Side-chain substitutions in a minibinder against muconolactone Delta-isomerase

The target was muconolactone Delta-isomerase from Actinomycetes, an enzyme of aromatic compound breakdown. The site comprised mainly one face of a helix, a neighboring strand and the loop between them.

Target sequence: MEFLVRTENLLPPETSDETRERLRAAERERAQQLRAAGTLKRLWRVPGRNATVGLYEAEDPAVLHEALTSLPMWKWMDVRVEALATHPQER

Starting sequence of the 63-residue binder: EKLSDEEKDKLFLDGVRILAEKGFDFDFKKLDFSIEKYKESNDDKYEREFIKLVFDMLAEDRQ

Here is the predicted structure of the unmutated complex.
């Protein structure tokens, strides 16, 4: 099952530069692991906003939840999810 | 009898599954936060609040 995931990053402005840099690097590394595993298929930036759209593939919501909550910035993210079904024209 | 953390996780996943089957987007973080409050407090009022949250999202899902 595929999920369209819309994320907005709300890391507090009082976050130290050291912590912010560490979180960004860890986030990038975790995202690459998810890509290598086939869970994260594609990412887009939303122009003009600190927001991302991601295409995730997971067998069920449990796999999706693990993927998203493993992101280092999870607790500062607003996250909206839309489940996608295979279109009949794609079968 | 109080729900275990595993049963609270099951409640969360069932809520997500219901919303996903409707095919509209939903606030995933709000659902997770609601279950975190349930786990932290271990107060069964949060079970009812989570269920209400899922129903409210279903009712608000208009295009």

All structures and binding outcomes described here were predicted by computation, and none was measured. Initially, binder F12, L13, V16 and R17, in the first helix, lay against target P61, A62 and H65. The binder loop carrying D25 and F26 followed the target strand from R80 to E82, while F28, K29 and D32, in the second helix, gathered around target W74. Each trial was compared with the parent sequence, meaning the best design up to that point.

The first trial combined F26D, D27V and K29Y, for which weaker binding was computed. In the parent sequence, F26 had rested on target V81, D27 had grazed the same strand, and K29 had hydrogen-bonded to the backbone of target W74, K75 and M77. The variant could not be placed reliably, but losing the ring or the amine may have mattered.

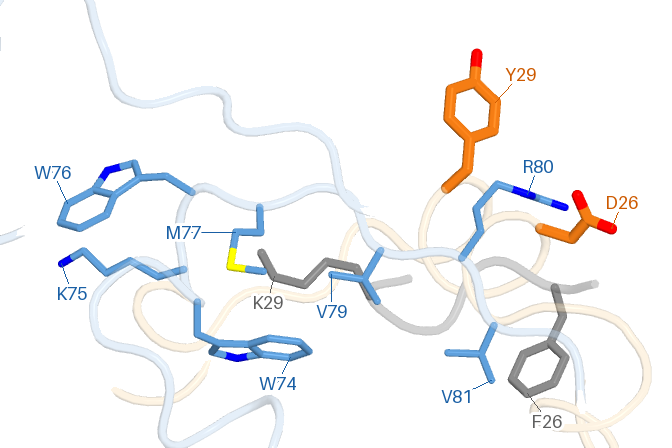
K29Y and F26D overlaid on the parent pose near target W74, M77 and V81, with old side chains gray, new ones orange and target residues blue. Each close-up shows one of several predicted models, with close polar atoms joined by dashes; the text counts only contacts that most of the models share.

One would expect the F12Y, D25N and E36Q variant to bind more weakly than the parent sequence. F12 had touched target H65 and D25 had formed a salt bridge with target R80, whereas E36 had no steady partner. No dependable pose emerged, and neutralizing D25 was only one possible cause.

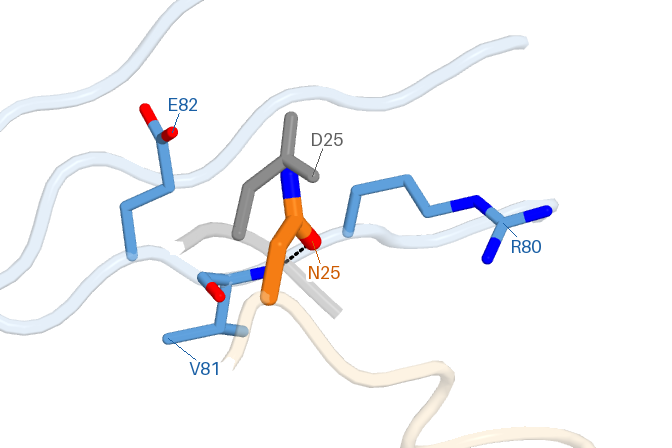
D25N beside target R80, V81 and E82.

G23A with F26I was predicted to be unfavorable for binding. Both lay in the binder loop, where G23 had skimmed target E82 and A83 and F26 had shared a backbone hydrogen bond with V81. Removing glycine's flexibility or adding a branched side chain might have disturbed this pairing, although the new arrangement was uncertain.

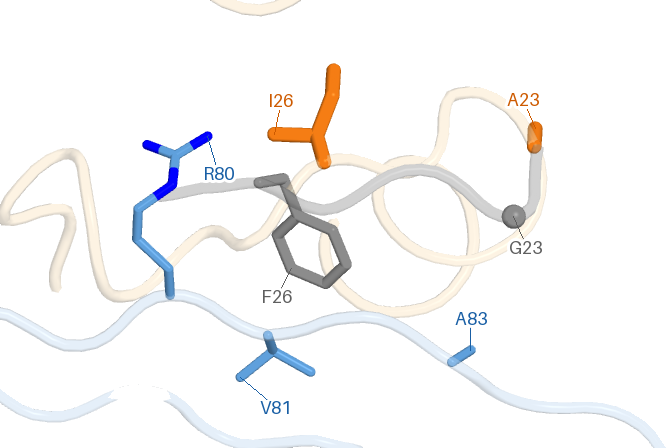
F26I and G23A overlaid near target R80, V81 and A83.

With A20K and D32L on the binder, predicted binding went down. A20 had sat just within reach of target F3 and A83, and D32 had hydrogen-bonded to target H65. Leucine cannot supply that bond and lysine needs more room, but no reliable pose distinguished these explanations.

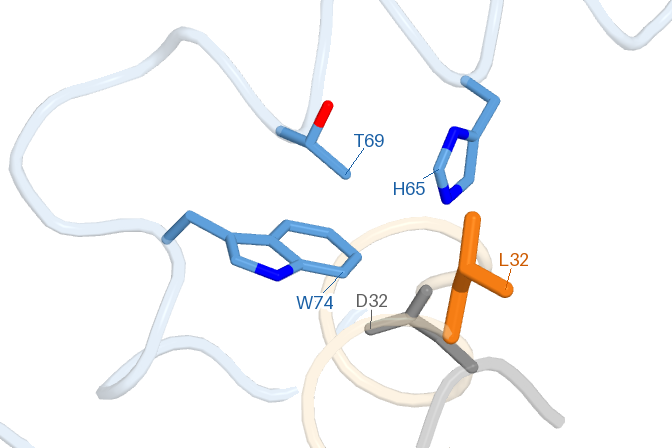
D32L overlaid near target H65, T69 and W74.

When V16K alone was introduced, modelled binding weakened. Valine had offered a small nonpolar surface to target P61, and the variant had no well-defined placement. A long, charged side chain probably suited the proline ring poorly.

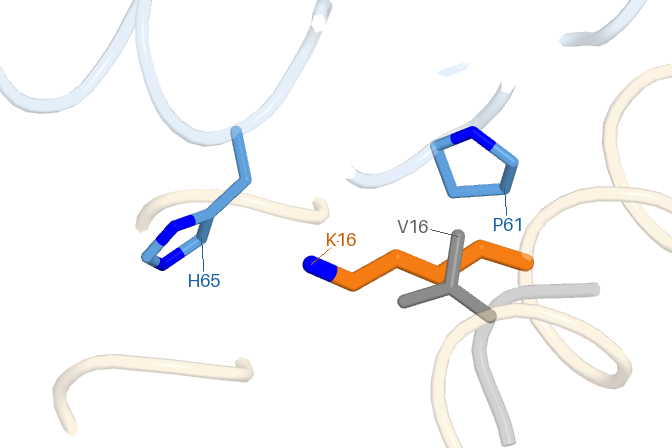
V16K overlaid near target P61 and H65.

The computation for A20W with E36F gave weaker binding. Position 36 had made no lasting contact, so a bulky indole at position 20, close to target F3 and A83, was the more obvious suspect. Without a trustworthy pose, crowding remained a conjecture.

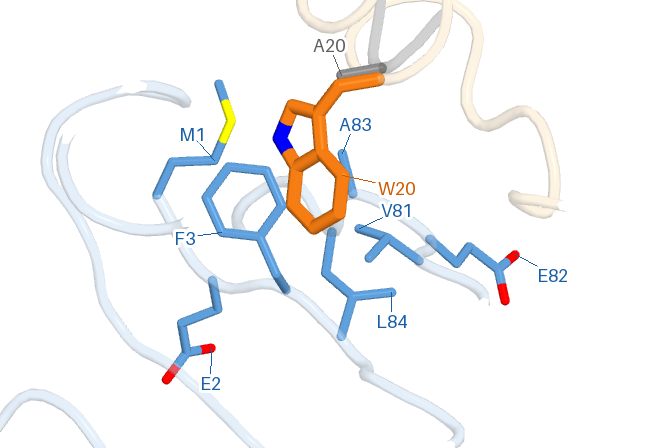
A20W overlaid near target M1, F3 and A83.

The F26Y variant was expected to bind less tightly than the parent sequence. It added only a hydroxyl to the ring that had lain on target V81, yet it could not be positioned with confidence. This nonpolar contact may have offered the hydroxyl neither room nor a partner.

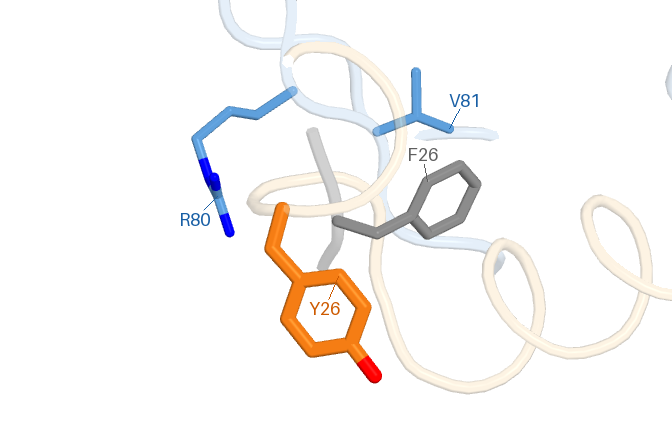
F26Y overlaid near target R80 and V81.

Together, D25G, F26V and D27Y were unfavorable for predicted binding. They removed the charge facing target R80, shrank the side chain on V81 and enlarged a marginal residue near V79. The binder loop plausibly lost its fit along the strand, though its new position was unresolved.

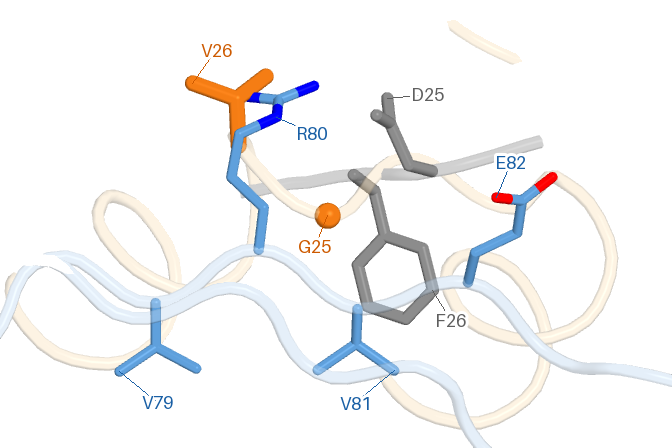
D25G and F26V overlaid near target R80, V81 and E82.

Placing D25Y and K29M on the binder lowered computed binding. Tyrosine could not keep the salt bridge to target R80, and methionine, although similar to lysine in length, lacked the amine that had reached the backbone around target W74. No convincing pose was obtained, and either loss could have contributed.

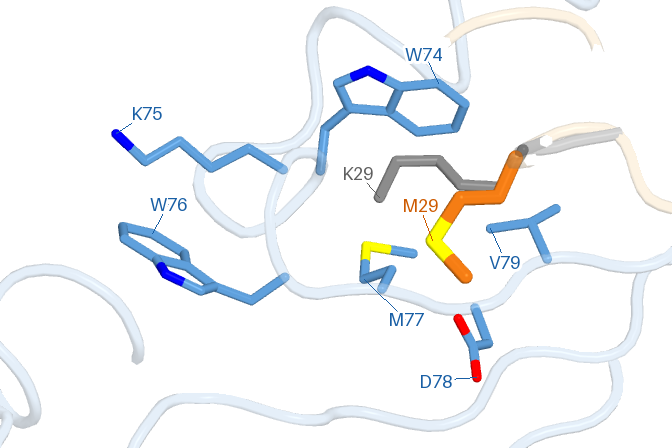
K29M overlaid near target W74, K75 and M77.

Introducing G23M, D25Q and D32T weakened predicted binding. The set added bulk near target A83 and removed the carboxylates that had engaged target R80 and H65. The resulting contacts were uncertain, and the starting design remained the parent sequence.

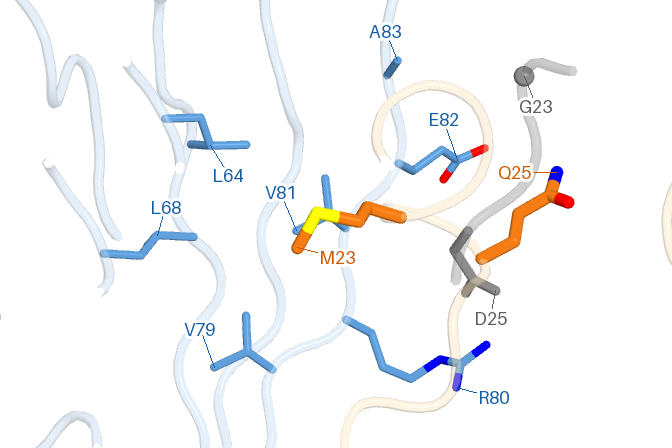
D25Q and G23M overlaid near target R80, E82 and A83.

For L13Y with F24V, much tighter binding was computed. Y13 lay against target P61 and A62 as leucine had, and V24, like the phenylalanine before it, only brushed target V81 and E82. Binder D25 also came close to the like charge of target E82. A broader ring might have covered the target helix better, but the contacts did not explain the gain or assign it to either substitution. Both were carried forward.

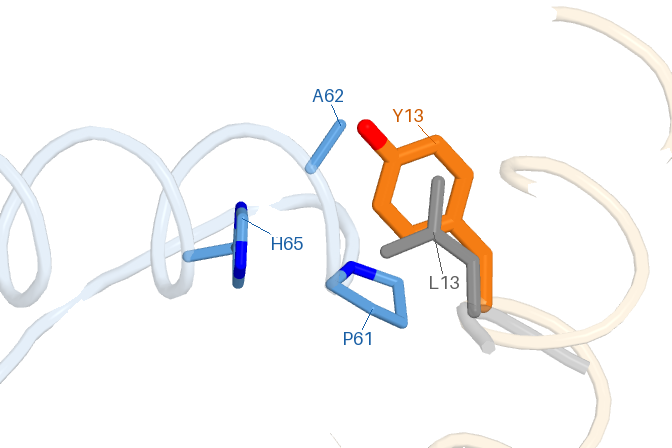
L13Y beside target P61, A62 and H65.

One would expect K29R to bind far more weakly than this new parent sequence. Lysine had leaned on target W74 and hydrogen-bonded to the backbone of W74 and M77, whereas the arginine variant had no credible pose. Positive charge alone was apparently insufficient, perhaps because the target loop accommodated a compact amine better than a broad guanidinium group.

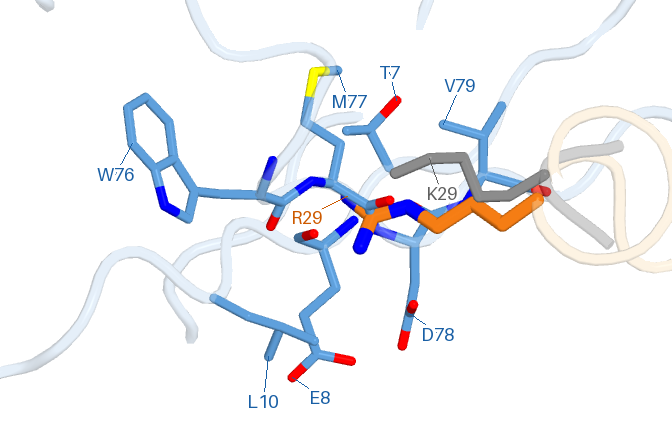
K29R overlaid near target W76, M77 and V79.

D27I with K29L was predicted to be strongly unfavorable. D27 had made little contact with target V79 and R80, while leucine at position 29 could not reproduce lysine's side-chain hydrogen bonds. The latter seemed the likelier cause, although the variant's placement was unreliable.

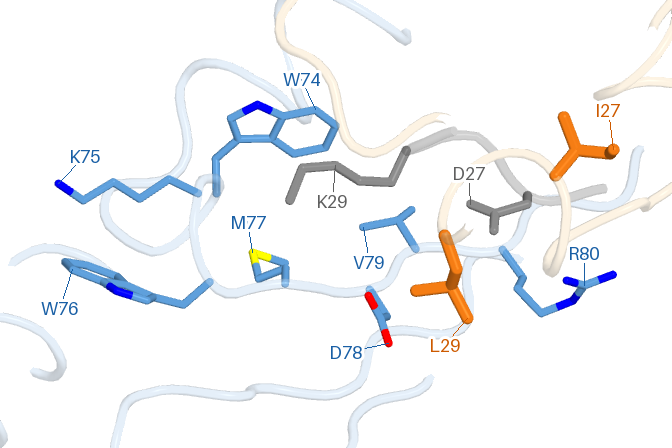
K29L and D27I overlaid near target W74, M77 and R80.

With F28Y on the binder, predicted binding rose greatly. The ring stayed among target H65, L68, W74, V79 and V81, the backbone bond to V79 persisted, and the tyrosine gained a hydrogen bond to H65. Binder D32 lost its own bond to that histidine. Tyrosine appeared to suit a nonpolar pocket with a polar partner at its edge, and it entered the parent sequence.

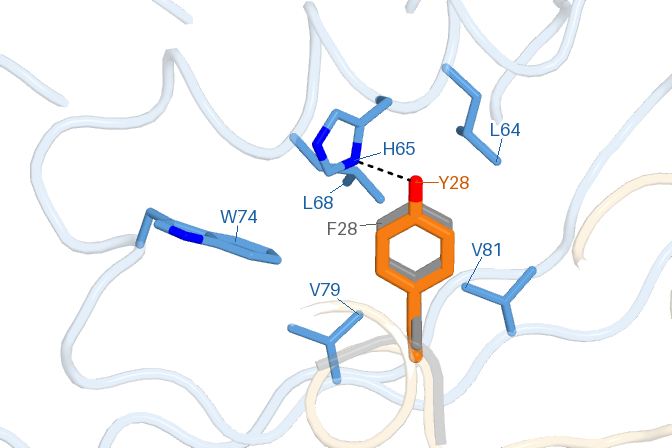
F28Y among target H65, L68, W74, V79 and V81.

When V16I, A20L and D27W were introduced, modelled binding was greatly weakened. V16 had rested on target P61, A20 had grazed M1, F3 and A83, and D27 had skirted V79 and R80. Each replacement was larger, which suggested crowding, but no dependable structure showed where.

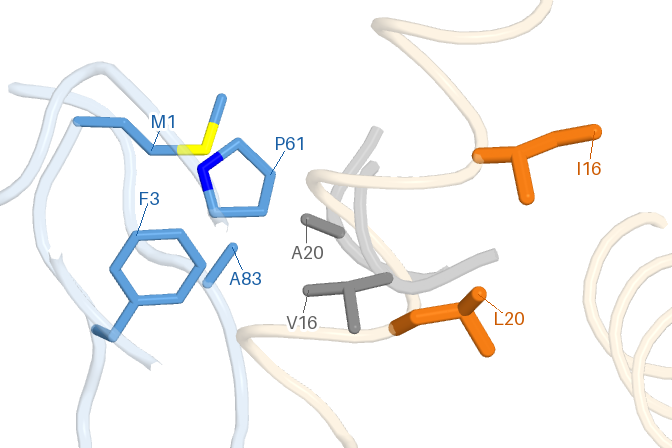
A20L and V16I overlaid near target M1, F3, P61 and A83.

Much weaker binding was computed for R17Q, D25V and Y28L together. Q17 still touched target P61, but V25 lost the aspartate's salt bridges to target R6 and R80 and its backbone hydrogen bond to R80. L28 no longer reached target L68 or hydrogen-bonded to H65. New bonds from binder Y13 and D32 to H65 apparently did not compensate.

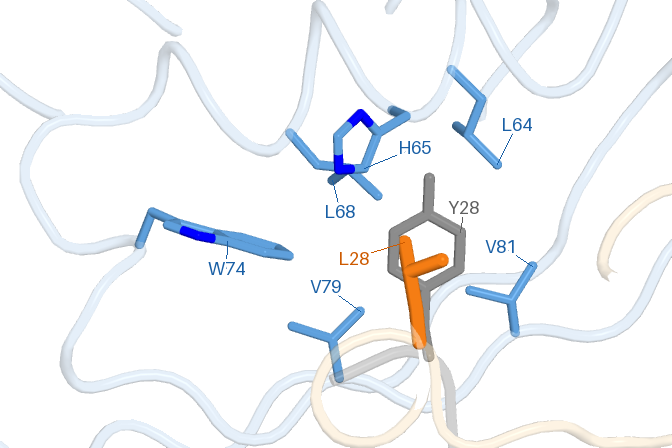
Y28L among target H65, L68, W74 and V79.

The R17L and F26H variant was expected to bind far less tightly than the parent sequence. The original residues had lain on target P61 and V81, respectively, and their replacements could not be placed securely. A more polar ring beside V81 was a plausible liability, consistent with F26Y, but R17L might also have contributed.

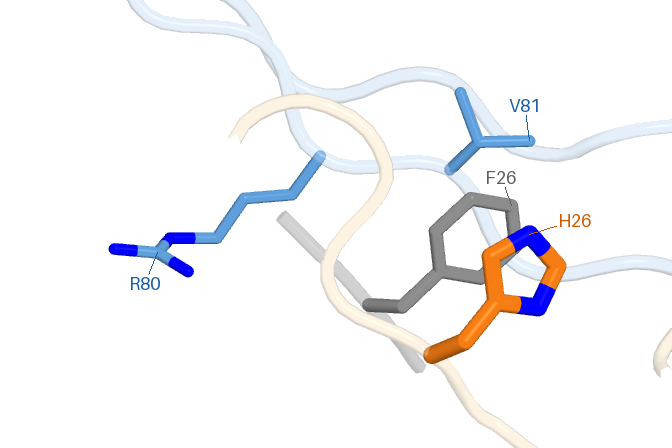
F26H beside target R80 and V81.

The combination of E1N, R17Q and F33R was favorable for predicted binding. Glutamine preserved arginine's contact with target P61, and positions 1 and 33 had no steady partner before or after, so the contacts left the gain unexplained. All three were carried forward. The result suggested that the earlier loss involving R17Q owed more to D25V or Y28L.

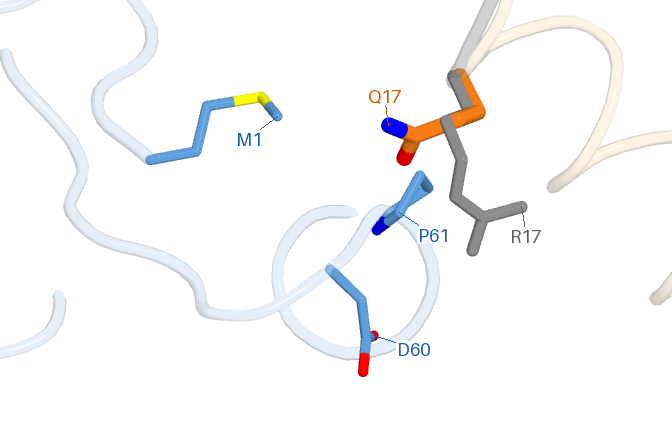
R17Q beside target M1, D60 and P61.

With Y13F, V16A and Y28W on the binder, computed binding fell relative to the parent sequence. F13 and A16 kept their predecessors' partners on the target helix. W28 retained the hydrogen bond to target H65 and additionally reached P61 and L64, while binder D32 regained its bond to H65. These added contacts did not account for the decline, which might have reflected an oversized indole, the lost hydroxyl at position 13 or thinner packing by alanine.

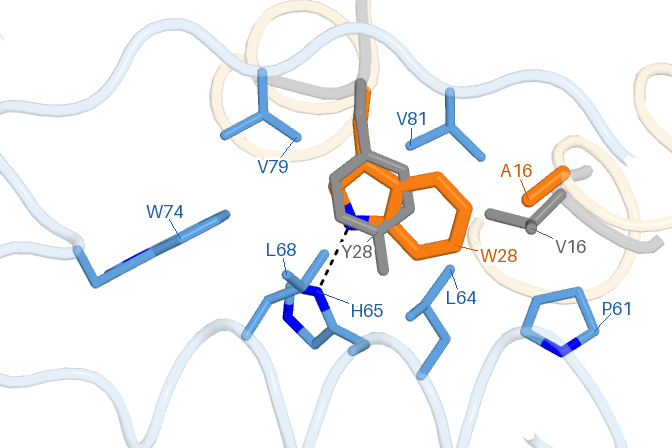
Y28W and V16A near target P61, L64, H65 and W74.

The best design overall carried E1N, L13Y, R17Q, F24V, F28Y and F33R. It had a confidently modelled interface and was predicted to bind far more tightly than the starting design.

Final sequence: NKLSDEEKDKLFYDGVQILAEKGVDFDYKKLDRSIEKYKESNDDKYEREFIKLVFDMLAEDRQ

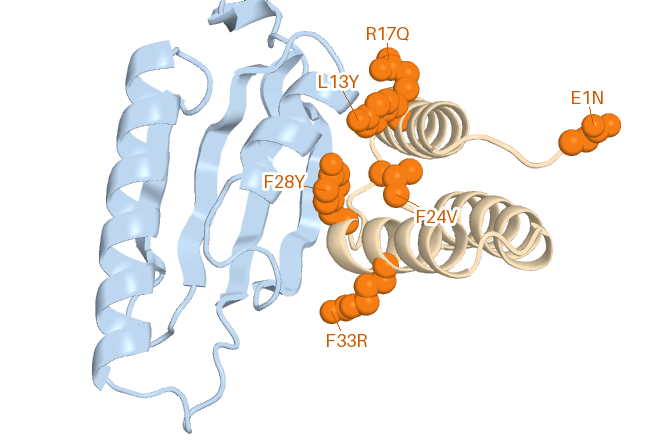
The final complex, with the target pale blue, the binder pale orange and side chains differing from the start as orange spheres.

Taken together, the predictions favored a binder anchored by tyrosine at position 28, which packed among target L68, W74, V79 and V81 while hydrogen-bonding to H65. They favored phenylalanine at position 26 against target V81 and lysine at position 29 to reach the backbone of W74 and M77, with all three residues pairing through their own backbones with the target strand. Aspartate at position 25, opposite target R80, also appeared useful, although it was never varied alone. Against the target helix around P61, the preferred design presented F12, Y13, V16 and Q17, with Y13 and Q17 supported only in combination with other substitutions. The predictions disfavored lysine at position 16, even conservative replacements of F26 and K29, and, less conclusively, added bulk at positions 20, 23 and 27 or replacement of Y28 by leucine or tryptophan.